# Nanobody design against dTDP-4-dehydrorhamnose 3,5-epimerase

The target is dTDP-4-dehydrorhamnose 3,5-epimerase from a Desulfobacterales bacterium; the chain used may be one domain of it.

Target sequence: MVEISSRFEFTQLPLSGLYLIRRKRMGDGRGYLERLFCGRELTEAGWNGPIAQINQTYTAKAGTIRGMHFQCSPHAEKKLVICLKGKVFDVAIDIRKDSPTFLKWHGEILAPEYANALLIPEGFAHGFQTLTSDVLMLYCHSEFYAPESEAGIRFNDPGVGVHWPIEVADVSERDKKHPLVGRSS

Starting nanobody, numbered sequentially along the chain rather than by an antibody scheme: QVQLVESGGGSVQAGGSLRLSCAASGTTLIDYVIGWFRQAPGKEREGVAALTGVFGVKYYADSVKGRFTVSLDNAKNTVYLQMNSLKPEDTALYYCAASGNLYDLRLRPGNYDYWGQGTQVTVSA

Here is the predicted structure of the unmutated complex.
């Protein structure tokens, strides 16, 4: 692995093109500074171009699932996903038909104490389960919100087989109704 | 073998409507992106519309947006292209095509693995 950045450490994950990002905090007894995004340094993990939008979510209840979401091309997006408060199990599903990891999933625990993030390429669905109450998530998106291209995969699709680490406490009506992709004819 | 058969072409006056059908055998279209393409004489094949079956997302070329609608009847394993407010510029041989890449609705012919034979649409002034 060639390290390009003094502020980030990059780990390529088992799904093709999916990266775990670890931030290098700089600080002293008062606290720390950490870089959350750098358009130059994140090119190592496949982020090319500007941030189009930054969003934050607050989720009050542990066990809550949000996902699994994506936008279709030509409005497909990369996401940099950061947990700012609390802890989540963050999941990416590869939906690129020609990928060697098609319909495989990968989960990471994201929390501020780990100083970590997932950088998710285009062609992945994304979701998370809160593992604590009072979770704040920050998203950098490479593409504008395009509701006409928005789609999802059901969080409990048996053909994908995501293993959620705790009891599911809450899921929106929209997220309950996403289609299953693992079914055949 | 996946086979796609277009039908519903014909001649119509400008301002009229036609509905094209693309019936599939050897697979279920809900598991595919279905694209409509067209080719006028002497021109390159261009994309018209696409629909991802299982996700229900649709994408249209600018030249047809608001006039054409793509839809899937899963029970009949058939995709439709409803063409309204037809113009002479819409005259072409229309093809349906299928791709397994369910998130990618870009209208690039090279993304599509299976192709029908085409059905002619002629719009007179």
């Amino acid at each position: 692995m060639v390290e390009i950045s003094s502020r980030f450490e990059f780990t390529q994950l088992p799904l093709s093109g999916l990266y775990l990002i670890r931030r290098k905090r700089m600080g002293d007894g008062r606290g720390y500074l950490e870089r959350l995004f750098c358009g130059r340094e994140l090119t190592e993990a496949g982020w090319n171009g500007p941030i189009a939008q930054i969003n934050q979510t607050y989720t009050a209840k542990a066990g809550t699932i949000r996902g699994m979401h994506f936008q279709c091309s030509p409005h497909a997006e990369k996401k940099l996903v950061i947990c700012l408060k609390g802890k989540v199990f963050d999941v990416a599903i590869d939906i690129r038909k020609d990928s060697p990891t098609f319909l495989k999933w990968h989960g990471e625990i994201l929390a501020p104490e780990y100083a970590n993030a997932l950088l998710i390429p285009e062609g992945f669905a994304h979701g998370f389960q809160t593992l604590t109450s009072d979770v704040l998530m920050l998203y950098c998106h490479s593409e504008f919100y395009a509701p006409e291209s928005e789609a999802g995969i059901r969080f409990n699709d048996p053909g994908v087989g995501v293993h959620w680490p705790i009891e599911v406490a809450d899921v929106s009506e929209r997220d309950k109704k996403h289609p299953l992709v693992g079914r055949s004819s | 073998q996946v086979q796609l058969v277009e039908s519903g072409g014909g001649s119509v006056q400008a301002g009229g409507s036609l509905r094209l059908s693309c019936a599939a055998s050897g697979t279920t279209l809900i598991d595919y992106v279905i694209g409509w393409f067209r080719q006028a004489p002497g021109k390159e094949r261009e994309g018209v519309a696409a629909l991802t079956g299982v996700f229900g997302v649709k994408y249209y070329a600018d030249s047809v947006k608001g006039r054409f609608t793509v839809s899937l009847d899963n029970a009949k394993n058939t995709v439709y292209l409803q063409m309204n407010s037809l113009k002479p510029e819409d005259t072409a041989l229309y093809y349906c095509a299928a791709s397994g890449n369910l998130y990618d609705l870009r209208l690039r012919p090279g993304n599509y693995d299976y192709w029908g034979q085409g059905t002619q649409v002629t719009v007179s002034a």

Every structure and every outcome on this page is a computer prediction; no binding was measured in the laboratory.

Trial 1. Two mutations were made to the starting design: phenylalanine 55 to leucine in CDR2 and aspartate 104 to tyrosine in CDR3. The modelled interface deteriorated greatly, and the starting design was kept. Binder Phe55 had rested against target residues Phe70, Ala151, Gly152, Ile153, Pro179 and Val181, while binder Asp104 had touched target Ser73. With both changed, the model no longer placed the binder with confidence. Leucine is greasy but lacks an aromatic ring, which may matter in that pocket, but the two mutations cannot be separated here.

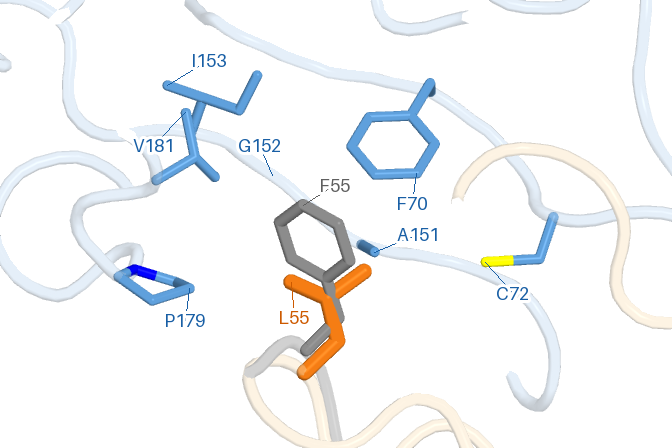
Phenylalanine 55 to leucine, laid onto the earlier design's pose, with the old side chain in gray, the new one in orange and target residues, including Phe70, Pro179 and Val181, in blue. Here and below, any dashes link polar atoms that lie close in one sampled model; the text follows the consensus of the predictions, so the two can differ.

Trial 2. Phenylalanine 55 to tyrosine was combined with tyrosine 59 to threonine, both in CDR2. Predicted affinity was far lower, so the starting design remained the best design so far. Before the change, binder Phe55 filled the mostly nonpolar patch described above and binder Tyr59 lay against target Pro74. Afterwards the model gave no dependable placement. Tyrosine keeps the ring but brings a polar hydroxyl into greasy surroundings, and threonine is much smaller than tyrosine; either could have contributed.

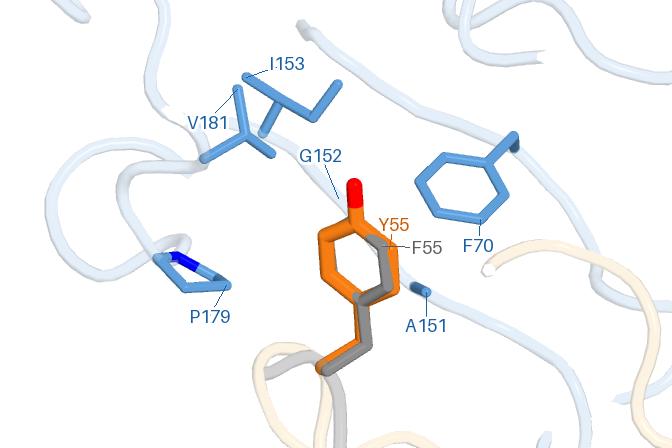
Phenylalanine 55 to tyrosine, shown with target residues Phe70, Ala151, Gly152, Ile153, Pro179 and Val181.

Trial 3. Three mutations went in together: threonine 28 to leucine and aspartate 31 to glutamate in CDR1, and phenylalanine 55 to valine in CDR2. The result was a large predicted loss, and none of the three was carried forward. In the starting design, Thr28 made no lasting contact and Asp31 only grazed target Ser184 and Ser185, whereas Phe55 had its broad set of contacts. The binder's position again became uncertain in the model. Valine is much smaller than phenylalanine and has no ring, so it probably fills less of the patch, though the trial does not isolate it.

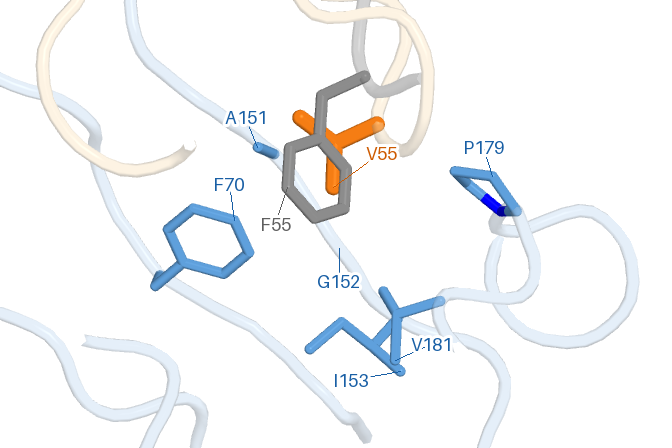
Phenylalanine 55 to valine, with target residues Phe70, Ala151, Gly152, Ile153, Pro179 and Val181.

Trial 4. Isoleucine 30 in CDR1 was changed to leucine. The prediction was essentially unchanged, and the starting design stayed in place. Binder Ile30 had no lasting contact with the target; Leu30 settled against target Ser184. A greasy side chain beside a small polar serine would be expected to add little, which fits the flat result.

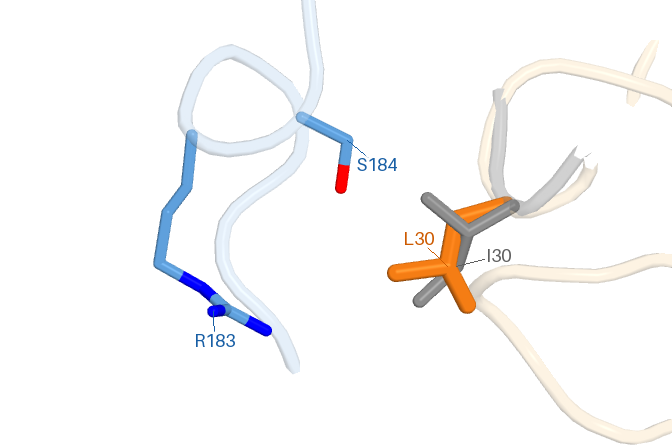
Isoleucine 30 to leucine, with target residues Arg183 and Ser184.

Trial 5. The single mutation was aspartate 104 to glutamine, in CDR3. Predicted affinity fell sharply, and the mutation was dropped. Binder Asp104 had touched target Ser73; with Gln104 the model lost a confident placement altogether. Glutamine is polar but uncharged, so the missing negative charge may be part of the reason. Contact with one serine does not, however, account for so large a drop.

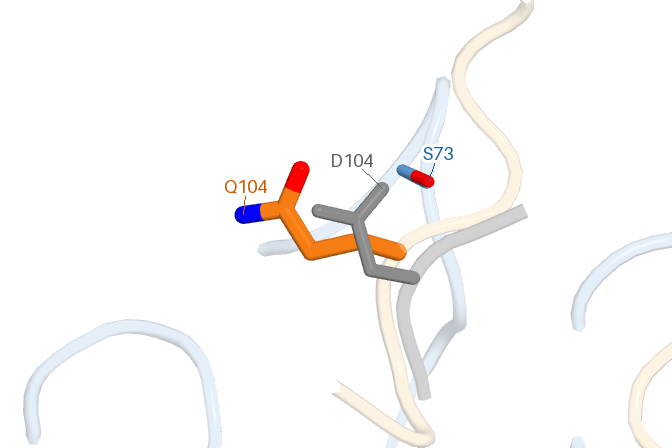
Aspartate 104 to glutamine, with target residue Ser73.

Trial 6. Glycine 100 in CDR3 was replaced by glutamate. The modelled interface came out about level with the best design so far, which was retained. Gly100 had only brushed target Lys97, whereas Glu100 lay against that lysine and formed a salt bridge with it. Opposite charges attract, but this new pairing brought no clear predicted benefit; the contacts alone do not show why.

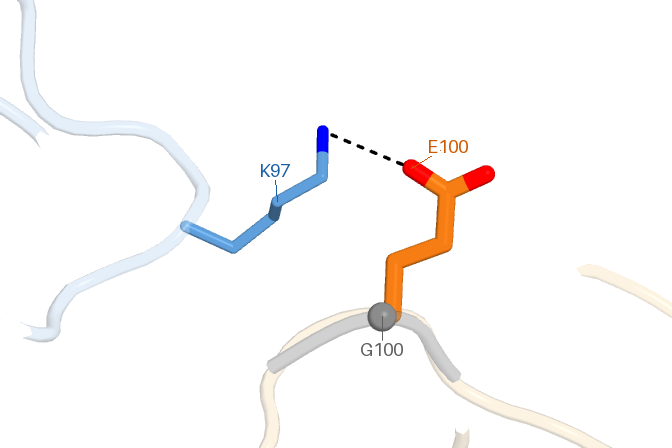
Glycine 100 to glutamate, with target residue Lys97.

Trial 7. Two CDR3 mutations were combined: tyrosine 103 to phenylalanine and leucine 105 to glycine. The modelled interface was far worse, and the starting design was kept. Binder Tyr103 had packed against target Phe70, Ile95, Arg96 and Gly123, and Leu105 against target Cys72. The backbones of both binder residues also hydrogen-bonded to the backbone of target Ser73. The model could no longer place the variant reliably. Glycine has no side chain with which to cover Cys72, a plausible contributor, but the pair was tested only as a pair.

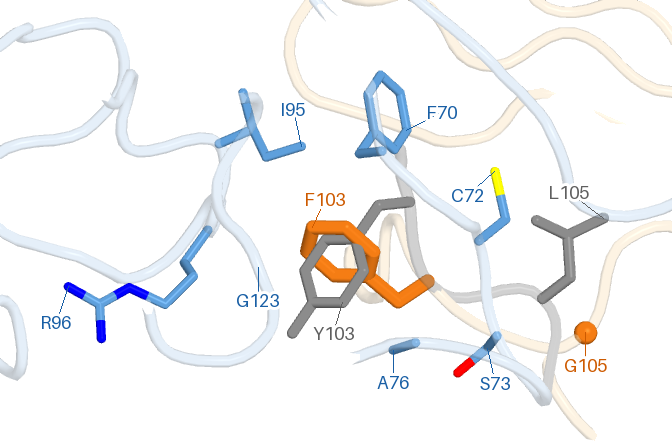
Tyrosine 103 to phenylalanine and leucine 105 to glycine, with target residues including Phe70, Cys72, Ser73, Ile95 and Arg96.

Trial 8. Threonine 28 to aspartate in CDR1 accompanied leucine 105 to isoleucine in CDR3. No real difference was predicted, and neither mutation was adopted. Asp28 merely grazed target Ser184, where Thr28 had made no lasting contact. Ile105 gave up the packing of Leu105 on target Cys72 but kept the backbone hydrogen bond to Ser73. That retained bond may have helped to hold the loop, although the two mutations could also have offset each other.

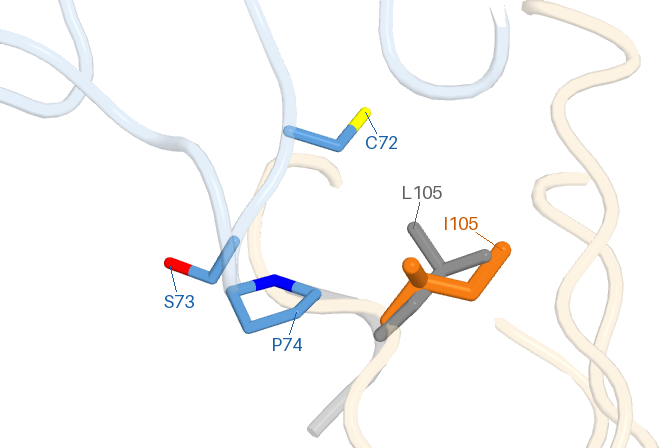
Leucine 105 to isoleucine, with target residues Cys72, Ser73 and Pro74.

Trial 9. Valine 54 in CDR2 was changed to leucine. The modelled interface improved, and Leu54 was carried forward in a new best design. Val54 had packed on target Pro179 alone; Leu54 covered both Pro179 and Val181. Leucine is the larger of the two greasy side chains, which probably explains the extra nonpolar contact.

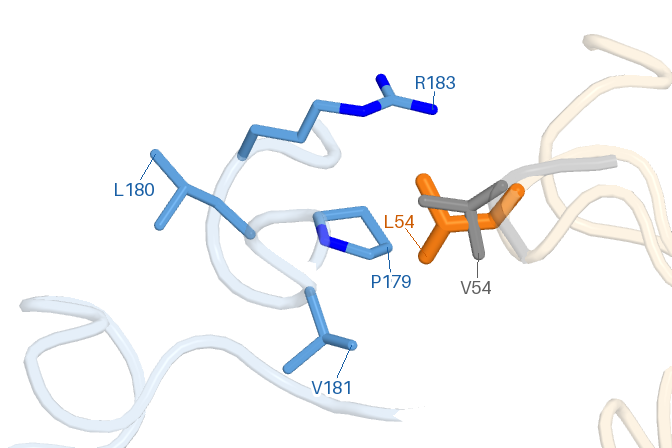
Valine 54 to leucine, with target residues Pro179, Leu180, Val181 and Arg183.

Trial 10. Arginine 106 in CDR3 became lysine, now in the design carrying Leu54. A predicted loss followed, and Arg106 was retained. The arginine had lain against target Ser73 and Pro74, but the lysine kept only Pro74. Elsewhere, binder Phe55 lost its contact with target Val181. New contacts appeared from binder Leu102 to target Phe102 and from binder Tyr103 to target Cys72, along with a salt bridge between binder Asp113 and target Lys97, yet they did not make up the difference. Both side chains are positively charged, so arginine's larger head group, rather than charge alone, may be what counted.

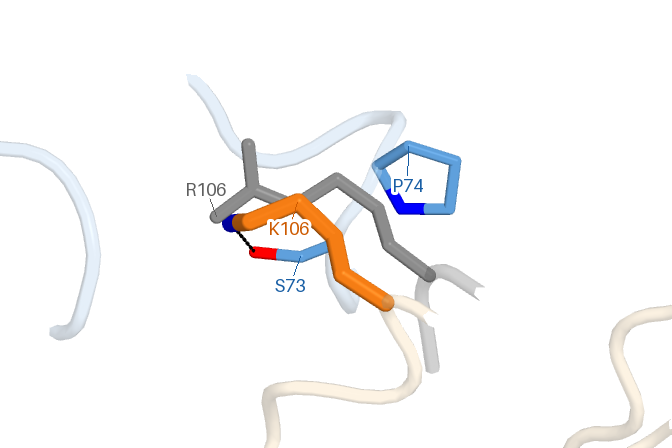
Arginine 106 to lysine, with target residues Ser73 and Pro74.

Trial 11. Aspartate 31 to glutamate in CDR1 was paired with threonine 52 to serine in CDR2. Predicted affinity was higher, and both mutations entered the best design so far. The contacts do not explain this: Asp31 had formed a salt bridge with target Arg183, Glu31 made no lasting contact, and residue 52 had none before or after. Nor can the gain be assigned to either mutation.

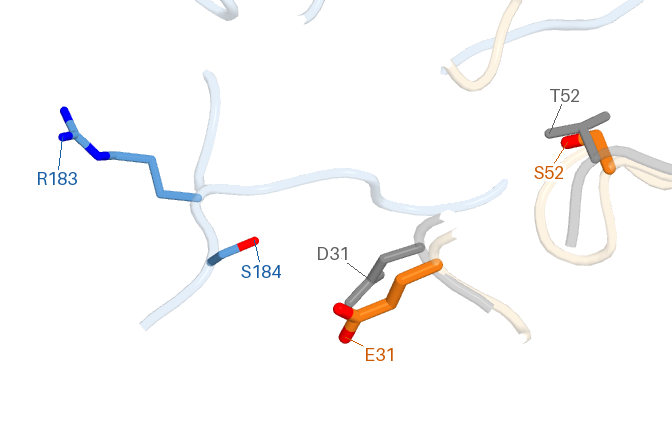
Aspartate 31 to glutamate and threonine 52 to serine, with target residues Arg183 and Ser184.

Trial 12. Glutamate 31 to asparagine in CDR1 was tried with tyrosine 103 to phenylalanine in CDR3. The modelled interface deteriorated, leaving the best design so far unchanged. Asn31 only grazed target Ser185, where Glu31 had made no lasting contact. Phe103 still packed on target Phe70 and Ile95 and kept the backbone hydrogen bond to Ser73, but it exchanged contacts with Arg96 and Gly123 for one with target Phe102. Losing tyrosine's polar hydroxyl may have weakened the fit beside the charged arginine.

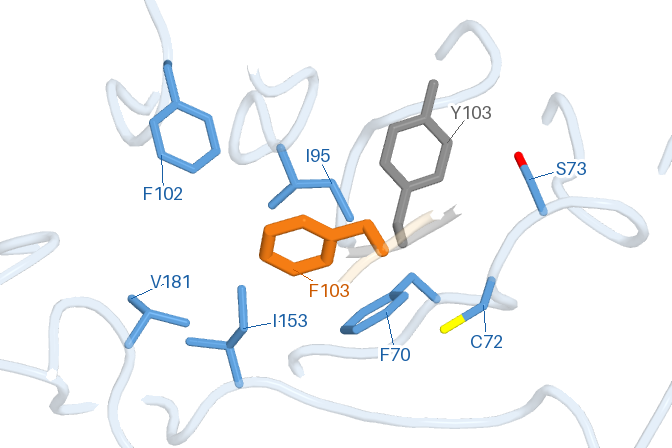
Tyrosine 103 to phenylalanine, with target residues including Phe70, Ser73, Ile95 and Phe102.

Trial 13. The same two mutations, glutamate 31 to asparagine and tyrosine 103 to phenylalanine, were joined by glycine 100 to serine in CDR3. This too was a predicted loss, and nothing was carried forward. Ser100 brushed target Lys97 just as Gly100 had, and Asn31 made no lasting contact. Phe103 again lost Arg96 and Gly123 and gained target Phe102. The small polar serine brought no evident rescue.

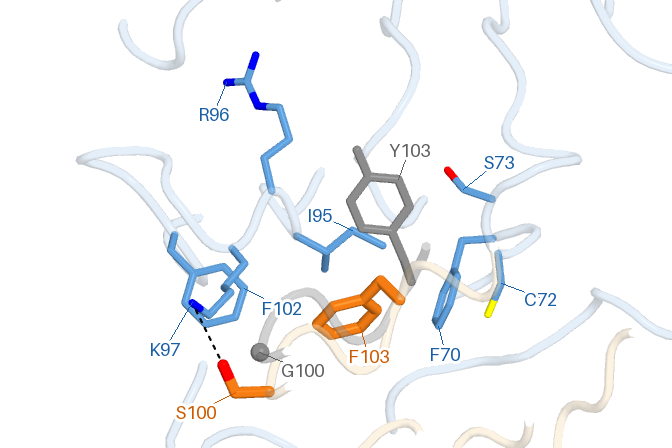
Tyrosine 103 to phenylalanine and glycine 100 to serine, with target residues including Phe70, Ile95, Arg96, Lys97 and Phe102.

Trial 14. Leucine 105 in CDR3 was changed to methionine. Predicted affinity was lower, and Leu105 stayed. Both residues packed on target Cys72 and kept the backbone hydrogen bond to Ser73, so the listed contacts do not explain the loss. Methionine's more flexible side chain is one possible cause.

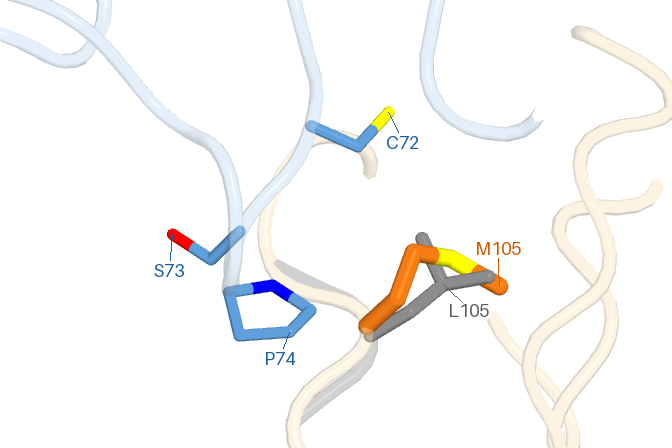
Leucine 105 to methionine, with target residues Cys72, Ser73 and Pro74.

Trial 15. Glutamate 31 to asparagine, leucine 102 to isoleucine and tyrosine 103 to phenylalanine were made together. The modelled interface was much worse, and the best design so far was left as it stood. Binder Leu102 had only brushed target Cys72, but with all three mutations the model lost its confident placement. Trial 12 had the other two mutations and a smaller loss, so isoleucine 102 appears to have added harm. Its branched shape may suit the loop less well, though the slight original contact cannot confirm that.

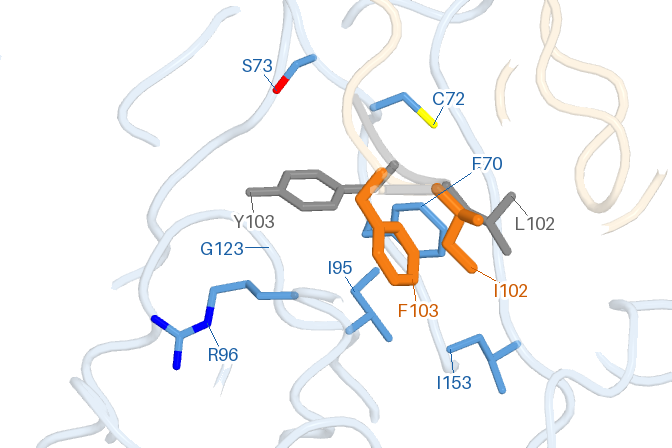
Tyrosine 103 to phenylalanine and leucine 102 to isoleucine, laid onto the earlier design's pose, with target residues including Phe70, Cys72, Ile95 and Arg96.

Trial 16. Tyrosine 103 to phenylalanine was tested alone. It produced a predicted loss, and Tyr103 was kept. Phe103 retained target Phe70, Ile95 and the backbone hydrogen bond to Ser73, but again traded Arg96 and Gly123 for target Phe102. Binder Tyr59 also gained contact with target His75, without restoring the balance. With no other mutation present, the loss belongs to this change, and the missing hydroxyl is the likely reason.

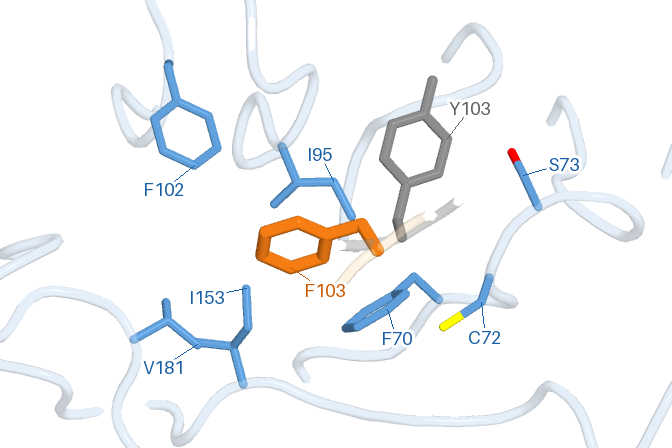
Tyrosine 103 to phenylalanine, with target residues including Phe70, Ser73, Ile95 and Phe102.

Trial 17. Leucine 54 was returned to valine in CDR2 while tyrosine 103 was changed to phenylalanine in CDR3. Predicted affinity dropped steeply, and both original residues were retained. Val54 kept target Pro179 but lost Val181, while Phe103 showed the same exchange of contacts as before. The fall was larger than with phenylalanine 103 alone, which suggests that the smaller valine added its own cost.

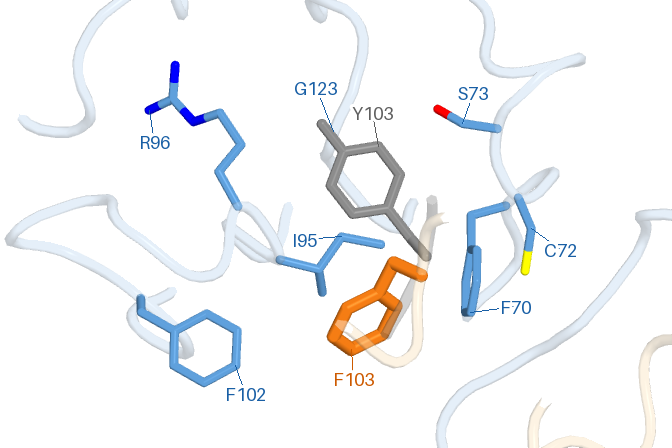
Tyrosine 103 to phenylalanine, with target residues including Phe70, Ile95, Arg96, Phe102 and Gly123.

Trial 18. Three mutations were combined: isoleucine 30 to lysine in CDR1, and glycine 100 to serine and arginine 108 to isoleucine in CDR3. The modelled interface improved, and all three were carried forward. Residues 30 and 108 had no lasting target contact before or after, and residue 100 still only brushed target Lys97. The contacts therefore offer no explanation, and the gain cannot be divided among the three.

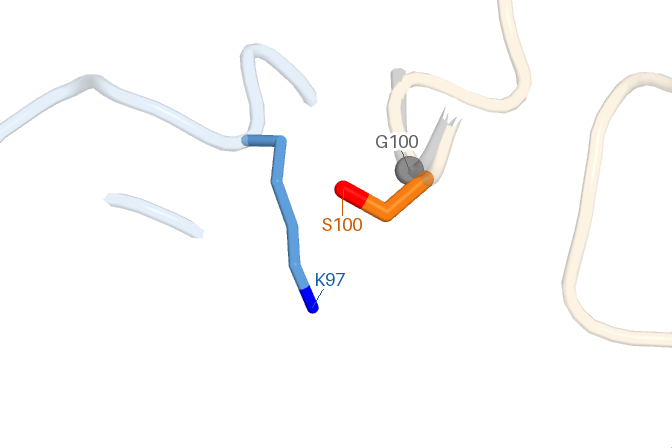
Glycine 100 to serine, with target residue Lys97.

The best design overall was the one from trial 18, carrying Lys30, Glu31, Ser52, Leu54, Ser100 and Ile108. It was predicted to be far better than the starting design, with a confidently modelled interface.

Final sequence: QVQLVESGGGSVQAGGSLRLSCAASGTTLKEYVIGWFRQAPGKEREGVAALSGLFGVKYYADSVKGRFTVSLDNAKNTVYLQMNSLKPEDTALYYCAASSNLYDLRLIPGNYDYWGQGTQVTVSA

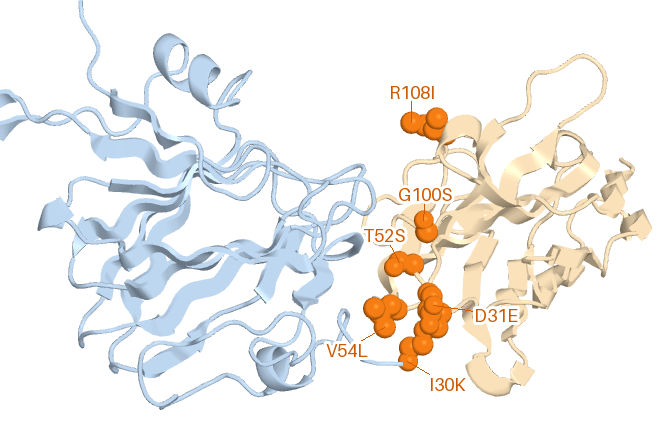
The whole final complex, with the target in pale blue, the binder in pale orange and the side chains that differ from the start as orange spheres.

What this target wants from a binder

The predictions favor a greasy CDR2 contact on target Pro179 and Val181. Leucine at binder position 54 did better than valine, and phenylalanine at 55 is the safest choice: leucine, tyrosine and valine there all came with large losses, though always alongside other mutations.

In CDR3, position 103 favors tyrosine, which pairs an aromatic ring with a polar hydroxyl near target Phe70, Ile95 and Arg96. Position 104 favors aspartate over uncharged glutamine, and 106 favors arginine over lysine. At 105, leucine is the sound default: methionine did worse, isoleucine was neutral alongside another mutation, and glycine appeared only in a badly failing pair. Leucine 102 is also best left alone, on less direct evidence.

Near target Lys97, an added negative charge at position 100 formed a salt bridge without a clear predicted benefit, so a new contact is not in itself an improvement. Conversely, the mutations at 30, 31, 52, 100 and 108 came with gains that the contacts do not explain, and only as groups. They are worth keeping together, but not worth turning into separate rules.